Mutating a minibinder against a BLUF domain-containing protein

The target was a BLUF domain-containing protein with this sequence: MLVRLLYASRSVDPSPEAIESILAQSRQHNPVSGITGILCYGGGIFLQAIEGGRMQVSELFGHIQKDARHKDVALLHYEEIFERRFGGWTMGQVNLNKLNHSLLLKYSEKPELDPYAVSGKVSLALLEDLMATAAICGRA

The binder started from this sequence: DDKDYEKVVIAEIRKEGKKLVLSIKGMYINKKKDGEPEPAFVFTRLVDPDLSPEELERIRKEALRKGEAQFDALFN

Structure prediction before any mutation:
Amino acid sequence: MLVRLLYASRSVDPSPEAIESILAQSRQHNPVSGITGILCYGGGIFLQAIEGGRMQVSELFGHIQKDARHKDVALLHYEEIFERRFGGWTMGQVNLNKLNHSLLLKYSEKPELDPYAVSGKVSLALLEDLMATAAICGRA
Amino acid sequence: DDKDYEKVVIAEIRKEGKKLVLSIKGMYINKKKDGEPEPAFVFTRLVDPDLSPEELERIRKEALRKGEAQFDALFN
């Protein structure tokens, strides 16, 4: 059974070095468990969609909640799925602060996205737009 | 998005242990100053290690082209 989970969190140490360490570690872990997704960072906030088997995603989310490098972990969306949306890459990583303002304004009143202030469906729609272009660039 | 920055995409296929990994990185590089590149995106996936060098180079070049298009379309 495939599932999709979306969460947001706040970084404890927002320094570029600490963030890159987290991103590099995230790239190493996901291929082993059959998990795919996209991880966004910007403004001290992580926003991540993950897809995979129900048990593997549940276990990973448990580890995510216990990770001391972030706080205020909020589950934004969870659904059972028929097919992956983020399966073209092991884990895509995107800097939210570098996205086009027109893209952000498609989903938000301001040229920024605060995952804590909008519905989980809005944040998910943004991530799906990001992956629609990435799917063109990579193999599904 | 400062006009003094250049958008650069790098597509690489590297051997990591017994695996081949394709990576596509988009970054901003300061045209006028020394400085670390500012990342915009990173995508990675496994590639079939049994593909010929010609097929691998074709995959890398296509990924580069698509990564450049993505950088232009979604990022300032």
């Amino acid at each position: 059974m495939l599932v999709r989970l979306l969460y947001a969190s706040r970084s404890v140490d927002p320094s570029p070095e600490a963030i890159e360490s987290i991103l590099a570690q995230s790239r190493q872990h996901n291929p082993v468990s059959g998990i795919t997704g996209i991880l966004c960072y910007g403004g001290g906030i992580f926003l991540q969609a993950i897809e995979g088997g129900r048990m593997q995603v549940s276990e990973l989310f448990g580890h995510i909640q216990k990770d001391a490098r972030h706080k205020d972990v909020a589950l934004l969306h969870y659904e059972e799925i028929f097919e992956r949306r983020f399966g073209g890459w092991t884990m895509g990583q995107v800097n939210l602060n570098k996205l086009n303002h027109s893209l952000l304004l498609k989903y938000s009143e301001k040229p920024e996205l605060d995952p804590y202030a909008v519905s989980g469906k809005v944040s998910l729609a943004l991530l799906e737009d990001l992956m629609a272009t990435a799917a063109i660039c990579g193999r599904a | 998005d400062d006009k003094d920055y250049e958008k650069v995409v790098i597509a690489e296929i590297r051997k990591e242990g017994k695996k081949l990994v394709l990576s596509i990185k988009g970054m901003y590089i300061n045209k006028k100053k020394d400085g670390e590149p500012e990342p915009a995106f990173v995508f990675t996936r496994l590639v079939d290690p049994d593909l010929s060098p010609e097929e691998l180079e074709r995959i890398r070049k296509e990924a580069l082209r698509k990564g450049e298009a993505q950088f232009d379309a979604l990022f300032n």

All structures and binding outcomes described here were predicted by computer, and none was measured.

The first mutant carried Phe43Val and Phe75Val, and its predicted binding was far weaker than that of the starting design. On the binder's third strand, Phe43 had nestled among the target's Trp89, Gly92, Val94, Met131 and Ala134. Phe75, in the binder's C-terminal loop, had rested against target Val94, Lys98 and Leu99. The mutant could not be placed reliably on the target. Valine was probably too small to replace one or both rings, and the starting design remained the parent sequence.

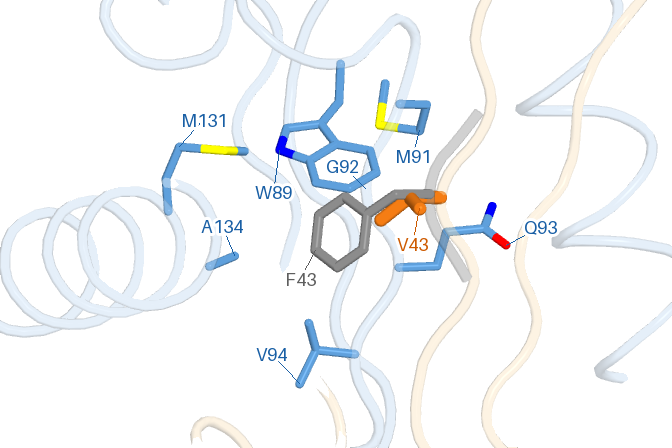
Phe43Val near target Trp89, Val94 and Met131, with the old side chain gray, the new one orange and target residues blue. Only one of the repeated predictions is pictured each time, with dashes for its possible hydrogen bonds; the description keeps to bonds found in a majority of the models.

Pro37Asp with Val42Phe, both on the third strand, ranked better. Binder position 37 made no lasting contact as either residue. Phe42, like the valine before it, lay against target Arg27 and formed a backbone hydrogen bond with target Gln93. A broad ring may cover an arginine side chain better than valine does, although the similar contacts left the cause open. Both mutations entered the parent sequence.

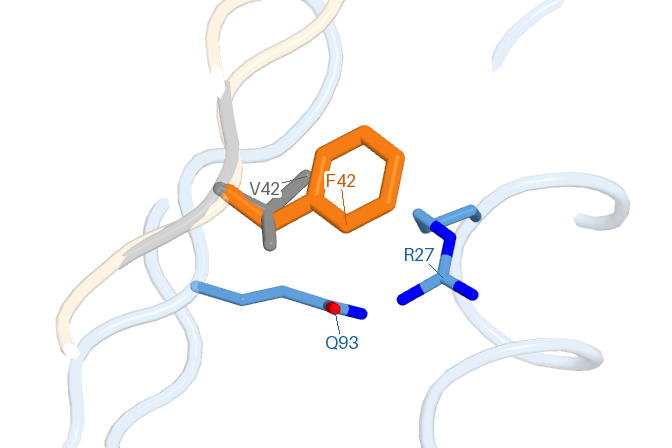
Val42Phe beside target Arg27 and Gln93.

On the second strand, Leu22Tyr and Tyr28Arg together lowered the predicted affinity. Binder Leu22 had packed against target Trp89, which tyrosine only grazed. Binder Tyr28 had leaned on target Lys98, whereas arginine found no stable partner, perhaps because a positive charge is a poor neighbor for lysine. The salt bridge from binder Glu38 to that lysine also disappeared. Neither mutation was kept.

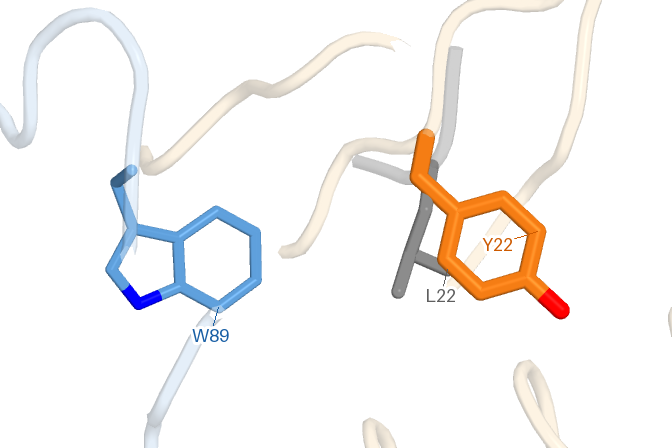
Leu22Tyr beside target Trp89.

A mutant combining Lys19Tyr and Phe42Thr was predicted to bind worse. Lys19, on the binder's second strand, had only brushed target Val32, so it had little contact to lose. Binder Thr42 retained the backbone bond to target Gln93 but no longer covered target Arg27. Since valine and phenylalanine had both done so, a nonpolar side chain seemed preferable here. The parent sequence was unchanged.

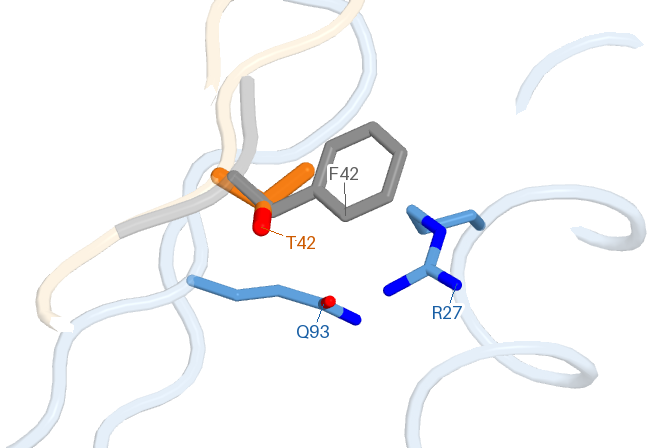
Phe42Thr beside target Arg27 and Gln93.

Lys66Gln in the binder's helix and Asn76Arg at its C-terminus were computed to be favorable. Lys66 had hydrogen-bonded to the backbone of target Ile136, while glutamine bonded to and packed against both Ile136 and its neighbor Cys137. Binder Arg76 preserved the backbone pairing with target Lys98, reached the backbone of target Asn97 and lay against target His101. Both new side chains can donate hydrogen bonds, which plausibly suited these stretches of accessible target backbone. Both were carried forward.

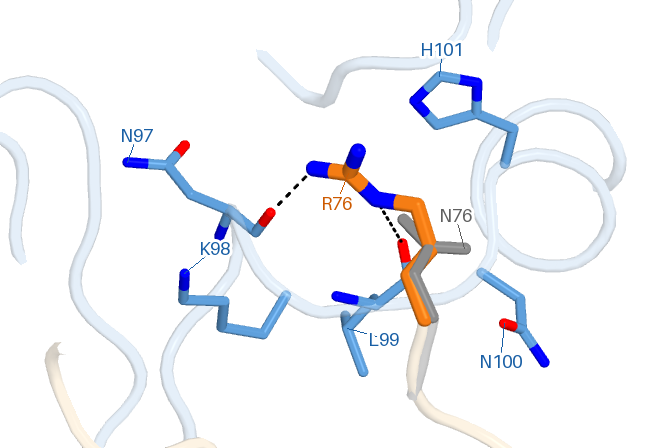
Asn76Arg with target residues Asn97 through His101.

With Glu16Arg on the first strand and Pro39Glu on the third, predicted binding was weaker. Binder Arg16 gained a hydrogen bond to the backbone of target Arg27, and binder Glu39 formed a salt bridge with the same arginine while keeping proline's backbone bond to target Asn95. However, binder Lys25 now sat near the like charge of target Arg27. That repulsion, or the loss of proline's rigidity, may have outweighed the new polar contacts. The pair was dropped.

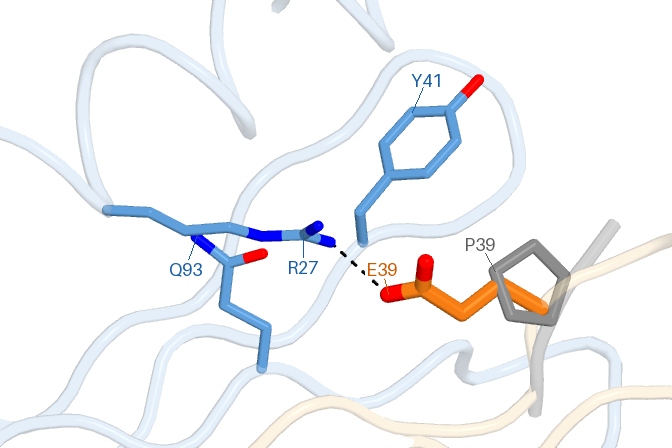
Pro39Glu near target Arg27, Tyr41 and Gln93.

Glu38Asp, paired with the reversion Arg76Asn, ranked worse than the parent sequence and was set aside. On the binder's third strand, position 38 traded a hydrogen bond to target Asn95 for a salt bridge to target Lys98, while binder Asp37 lost its own bridge to that lysine. Binder Asn76 kept its main-chain bonds but lacked arginine's contacts with target Asn97 and His101, suggesting that reach mattered at the terminus.

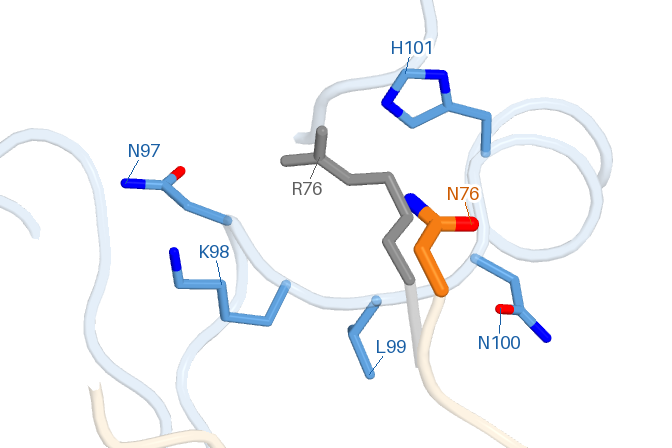
Arg76Asn with target residues Asn97 through His101.

Predicted affinity was much lower for Glu38Lys with Gln66Leu. Binder Lys38 lost glutamate's hydrogen bond to target Asn95, and the neighboring salt bridge from binder Asp37 to target Lys98 vanished. Binder Leu66 still touched target Ile136 and Cys137, but its hydrocarbon side chain could not hydrogen-bond to their backbone. Either the charge reversal or the lost polarity could have been responsible, and neither mutation was retained.

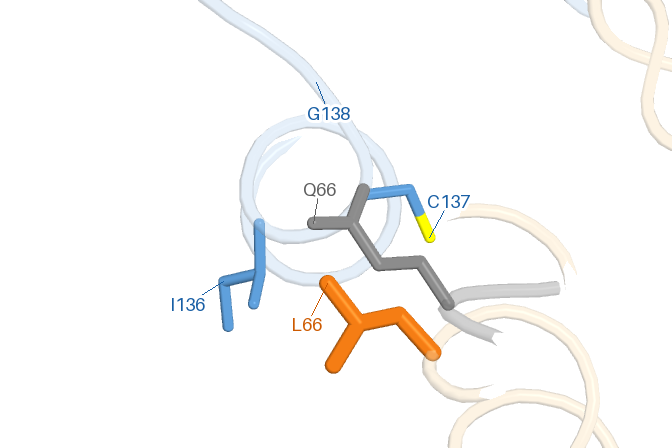
Gln66Leu beside target Ile136, Cys137 and Gly138.

Thr44Met on the third strand and Gln70Ile in the helix gave stronger predicted binding. Binder Met44 maintained threonine's backbone bonds to target Thr90 and Met91 and added packing against target Pro31 and Met91. Binder position 70 shifted its contact from target Thr133 to Ala134 and Cys137. Each mutation put a nonpolar side chain on a largely nonpolar patch, probably shielding more of it from water. Both joined the parent sequence.

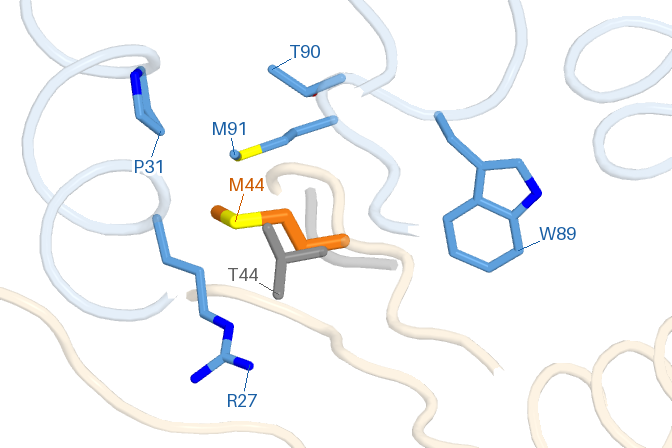
Thr44Met near target Pro31, Thr90 and Met91.

The combination of Tyr28Trp and Met44Ser was computed to be strongly unfavorable. Binder Trp28 lay against target Lys98 as tyrosine had. Binder Ser44 still bonded to target Thr90, but gave up the packing on target Pro31 and Met91 and the backbone bond to the latter. The contacts pointed toward serine being too small, though a cost from the bulkier tryptophan could not be excluded. The parent sequence stood.

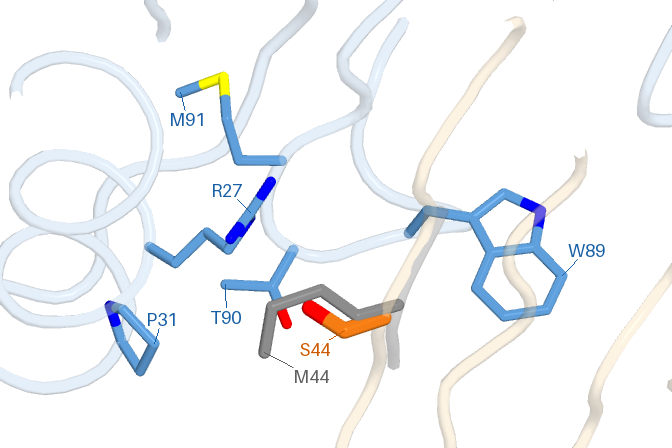
Met44Ser near target Pro31, Thr90 and Met91.

Ala69Lys in the helix and Phe75Arg in the terminal loop produced a mutant that ranked far worse. Binder position 69 moved its contact from target Cys137 to Ala134. Binder Arg75 made hydrogen bonds along the target's loop, including to Asn97, Leu99 and His101, but abandoned target Val94. The added bonds may not have repaid the loss of phenylalanine's nonpolar packing, since polar groups must shed water to form them. Both mutations were discarded.

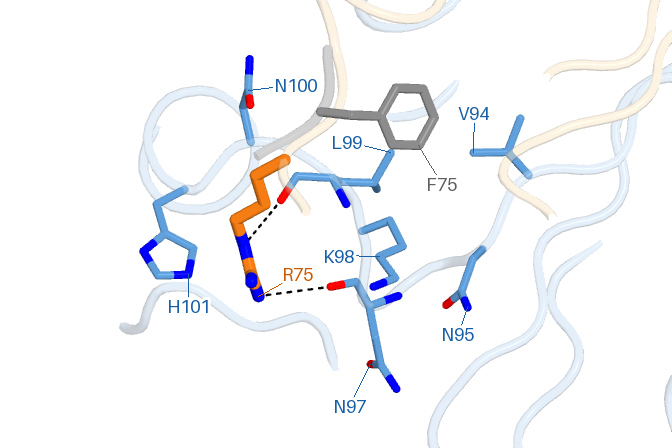
Phe75Arg near target Val94, Asn97, Lys98, Leu99 and His101.

Lys19Met with Ile70Val left predicted binding essentially unchanged. Binder Lys19 had only a glancing contact with target Pro31, and methionine made no persistent one. Binder Val70 stayed on target Ala134 but no longer reached Cys137. A smaller nonpolar residue thus appeared tolerable at position 70, but the parent sequence kept Lys19 and Ile70.

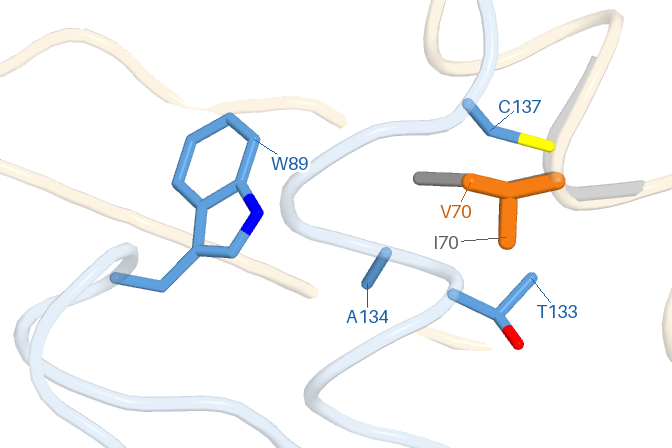
Ile70Val near target Thr133, Ala134 and Cys137.

Where the helix met the terminal loop, Leu74Val and Phe75Tyr made predicted binding much weaker. Binder Val74 held on to target Asn100 through its backbone and still touched Thr133, but lost leucine's contact with target Leu130. Binder Tyr75 met the same target residues as phenylalanine: Val94, Lys98 and Leu99. The shorter reach at 74, or a hydroxyl in nonpolar surroundings at 75, might explain why such conservative mutations cost so much. Neither was adopted.

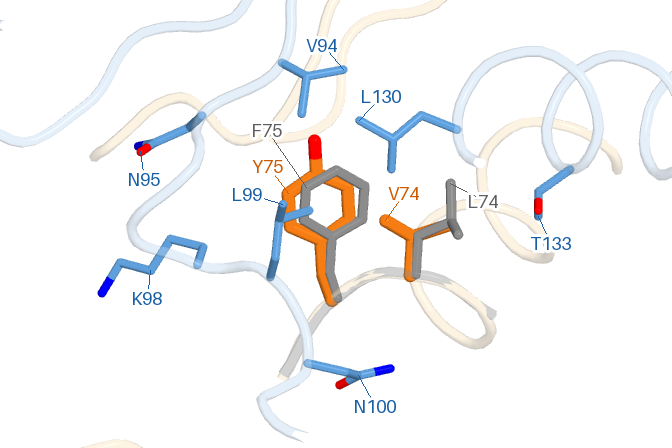
Leu74Val and Phe75Tyr near target Val94, Leu99, Asn100, Leu130 and Thr133.

The mutant with Gln66Met and the reversion Ile70Gln was predicted to bind far worse. In the parent sequence, Gln66 now rested on target Gly138, and methionine lay against target Ile136 and Cys137 instead. Binder Gln70 returned to target Thr133, leaving Ala134 and Cys137, and binder Ala69 also lost touch with that cysteine. This fitted a preference for a nonpolar residue at 70, although the methionine may have contributed. The parent sequence was retained.

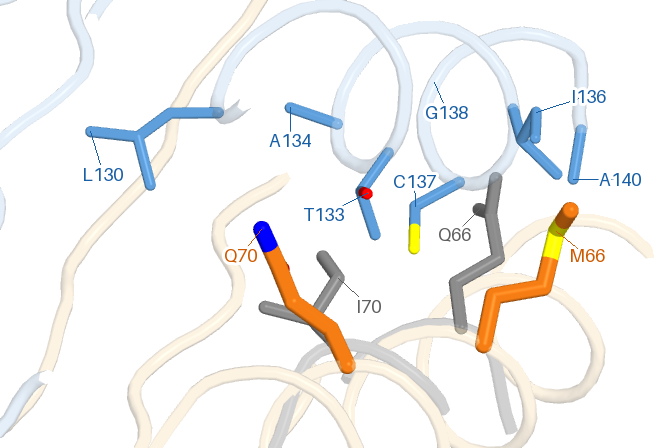
Gln66Met and Ile70Gln near target Thr133, Ala134, Ile136, Cys137 and Gly138.

Tyr28Lys and the reversion Met44Thr had lower predicted affinity and were not carried forward. Like arginine earlier, lysine at binder position 28 failed to keep tyrosine's contact with target Lys98. Binder Thr44 preserved the backbone bonds to target Thr90 and Met91 but lacked methionine's packing on target Pro31 and Met91. Backbone pairing apparently could not make up for the missing side-chain contacts.

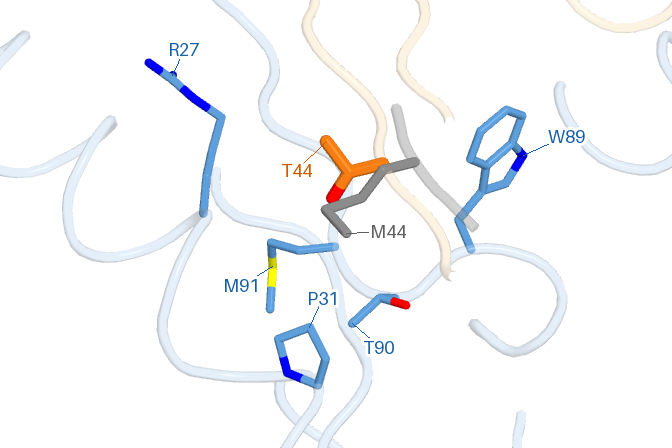
Met44Thr near target Pro31, Thr90 and Met91.

Introducing Ile70Thr and Arg76Phe was computed to be unfavorable. Binder Thr70 touched target Ala134 but not Cys137. Valine had done the same without evident cost, so that lost contact was an unlikely explanation alone. Binder Phe76 packed against target Lys98 and Leu99 but lacked arginine's hydrogen bond to target Asn97 and its contact with His101. Those losses, or threonine's polarity, were likelier causes. Neither mutation was kept.

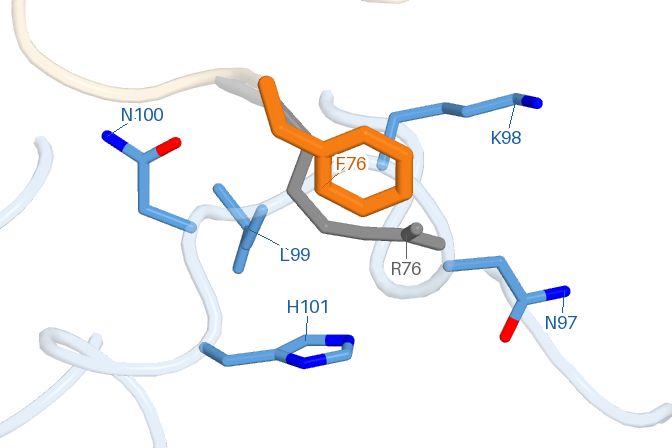
Arg76Phe with target residues Asn97 through His101.

Met44Phe together with Gln66Phe ranked far worse, and the binder shifted on the target. Binder Phe44 left methionine's contacts behind and occupied the pocket of target Trp89, Gly92, Val94, Met131 and Ala134, which had housed binder Phe43. Binder Phe66 extended from target Gly138 to Trp89 and Cys137, while binder Tyr28 and Glu38 lost their side-chain contacts with target Lys98. The extra rings seemed to encourage a different strand alignment, and the parent sequence stayed as it was.

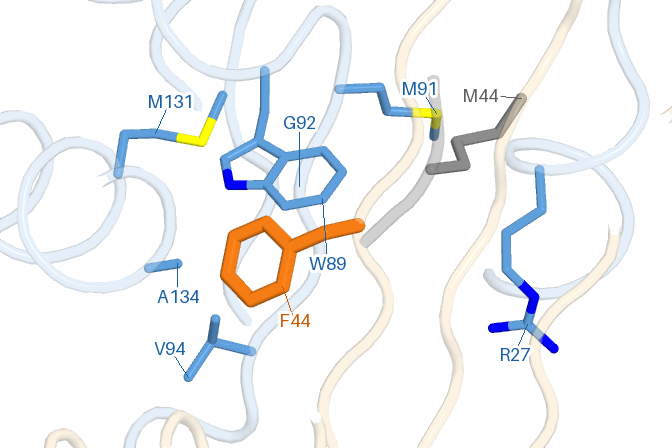
Met44Phe near target Trp89, Gly92, Val94, Met131 and Ala134.

The best design overall carried Pro37Asp, Val42Phe, Thr44Met, Lys66Gln, Gln70Ile and Asn76Arg. It ranked far better than the start, and its interface was predicted with confidence. Its sequence was: DDKDYEKVVIAEIRKEGKKLVLSIKGMYINKKKDGEDEPAFFFMRLVDPDLSPEELERIRKEALRQGEAIFDALFR

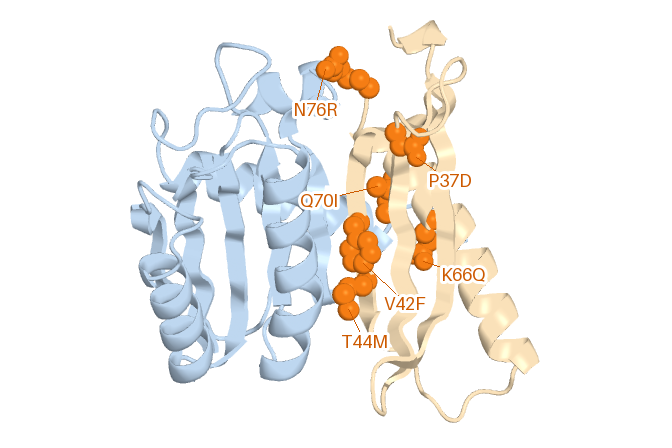
The final complex, with the target pale blue, the binder pale orange and side chains that differ from the start as orange spheres.

The predictions favored a binder whose third strand paired with the target's backbone from Thr90 to Asn95, using binder positions 40, 42 and 44. Nonpolar side chains built on that pairing: Phe42 against target Arg27, Phe43 in the pocket around target Trp89 and Val94, and a long, flexible Met44 over target Pro31 and Met91. Toward the binder's C-terminus, they favored isoleucine or valine at 70 against target Ala134, Leu74 reaching target Leu130, and Phe75 on target Val94 and Leu99. Around these, the preferred binder residues were Tyr28 and an acidic Glu38 beside target Lys98, a polar Gln66, and Arg76 reaching the backbone of target Asn97.

The predictions disfavored mutants with positive charge at binder positions 28 or 38, smaller residues at 43, 44 or 74, a ring at 44, nonpolar residues at 66, polar ones at 42 or 70, or any of the tested replacements for Phe75. Because every mutant changed two positions, each single-position preference remained an inference. Taken together, they suggested preserving the strand alignment and nonpolar packing before adding hydrogen bonds or salt bridges.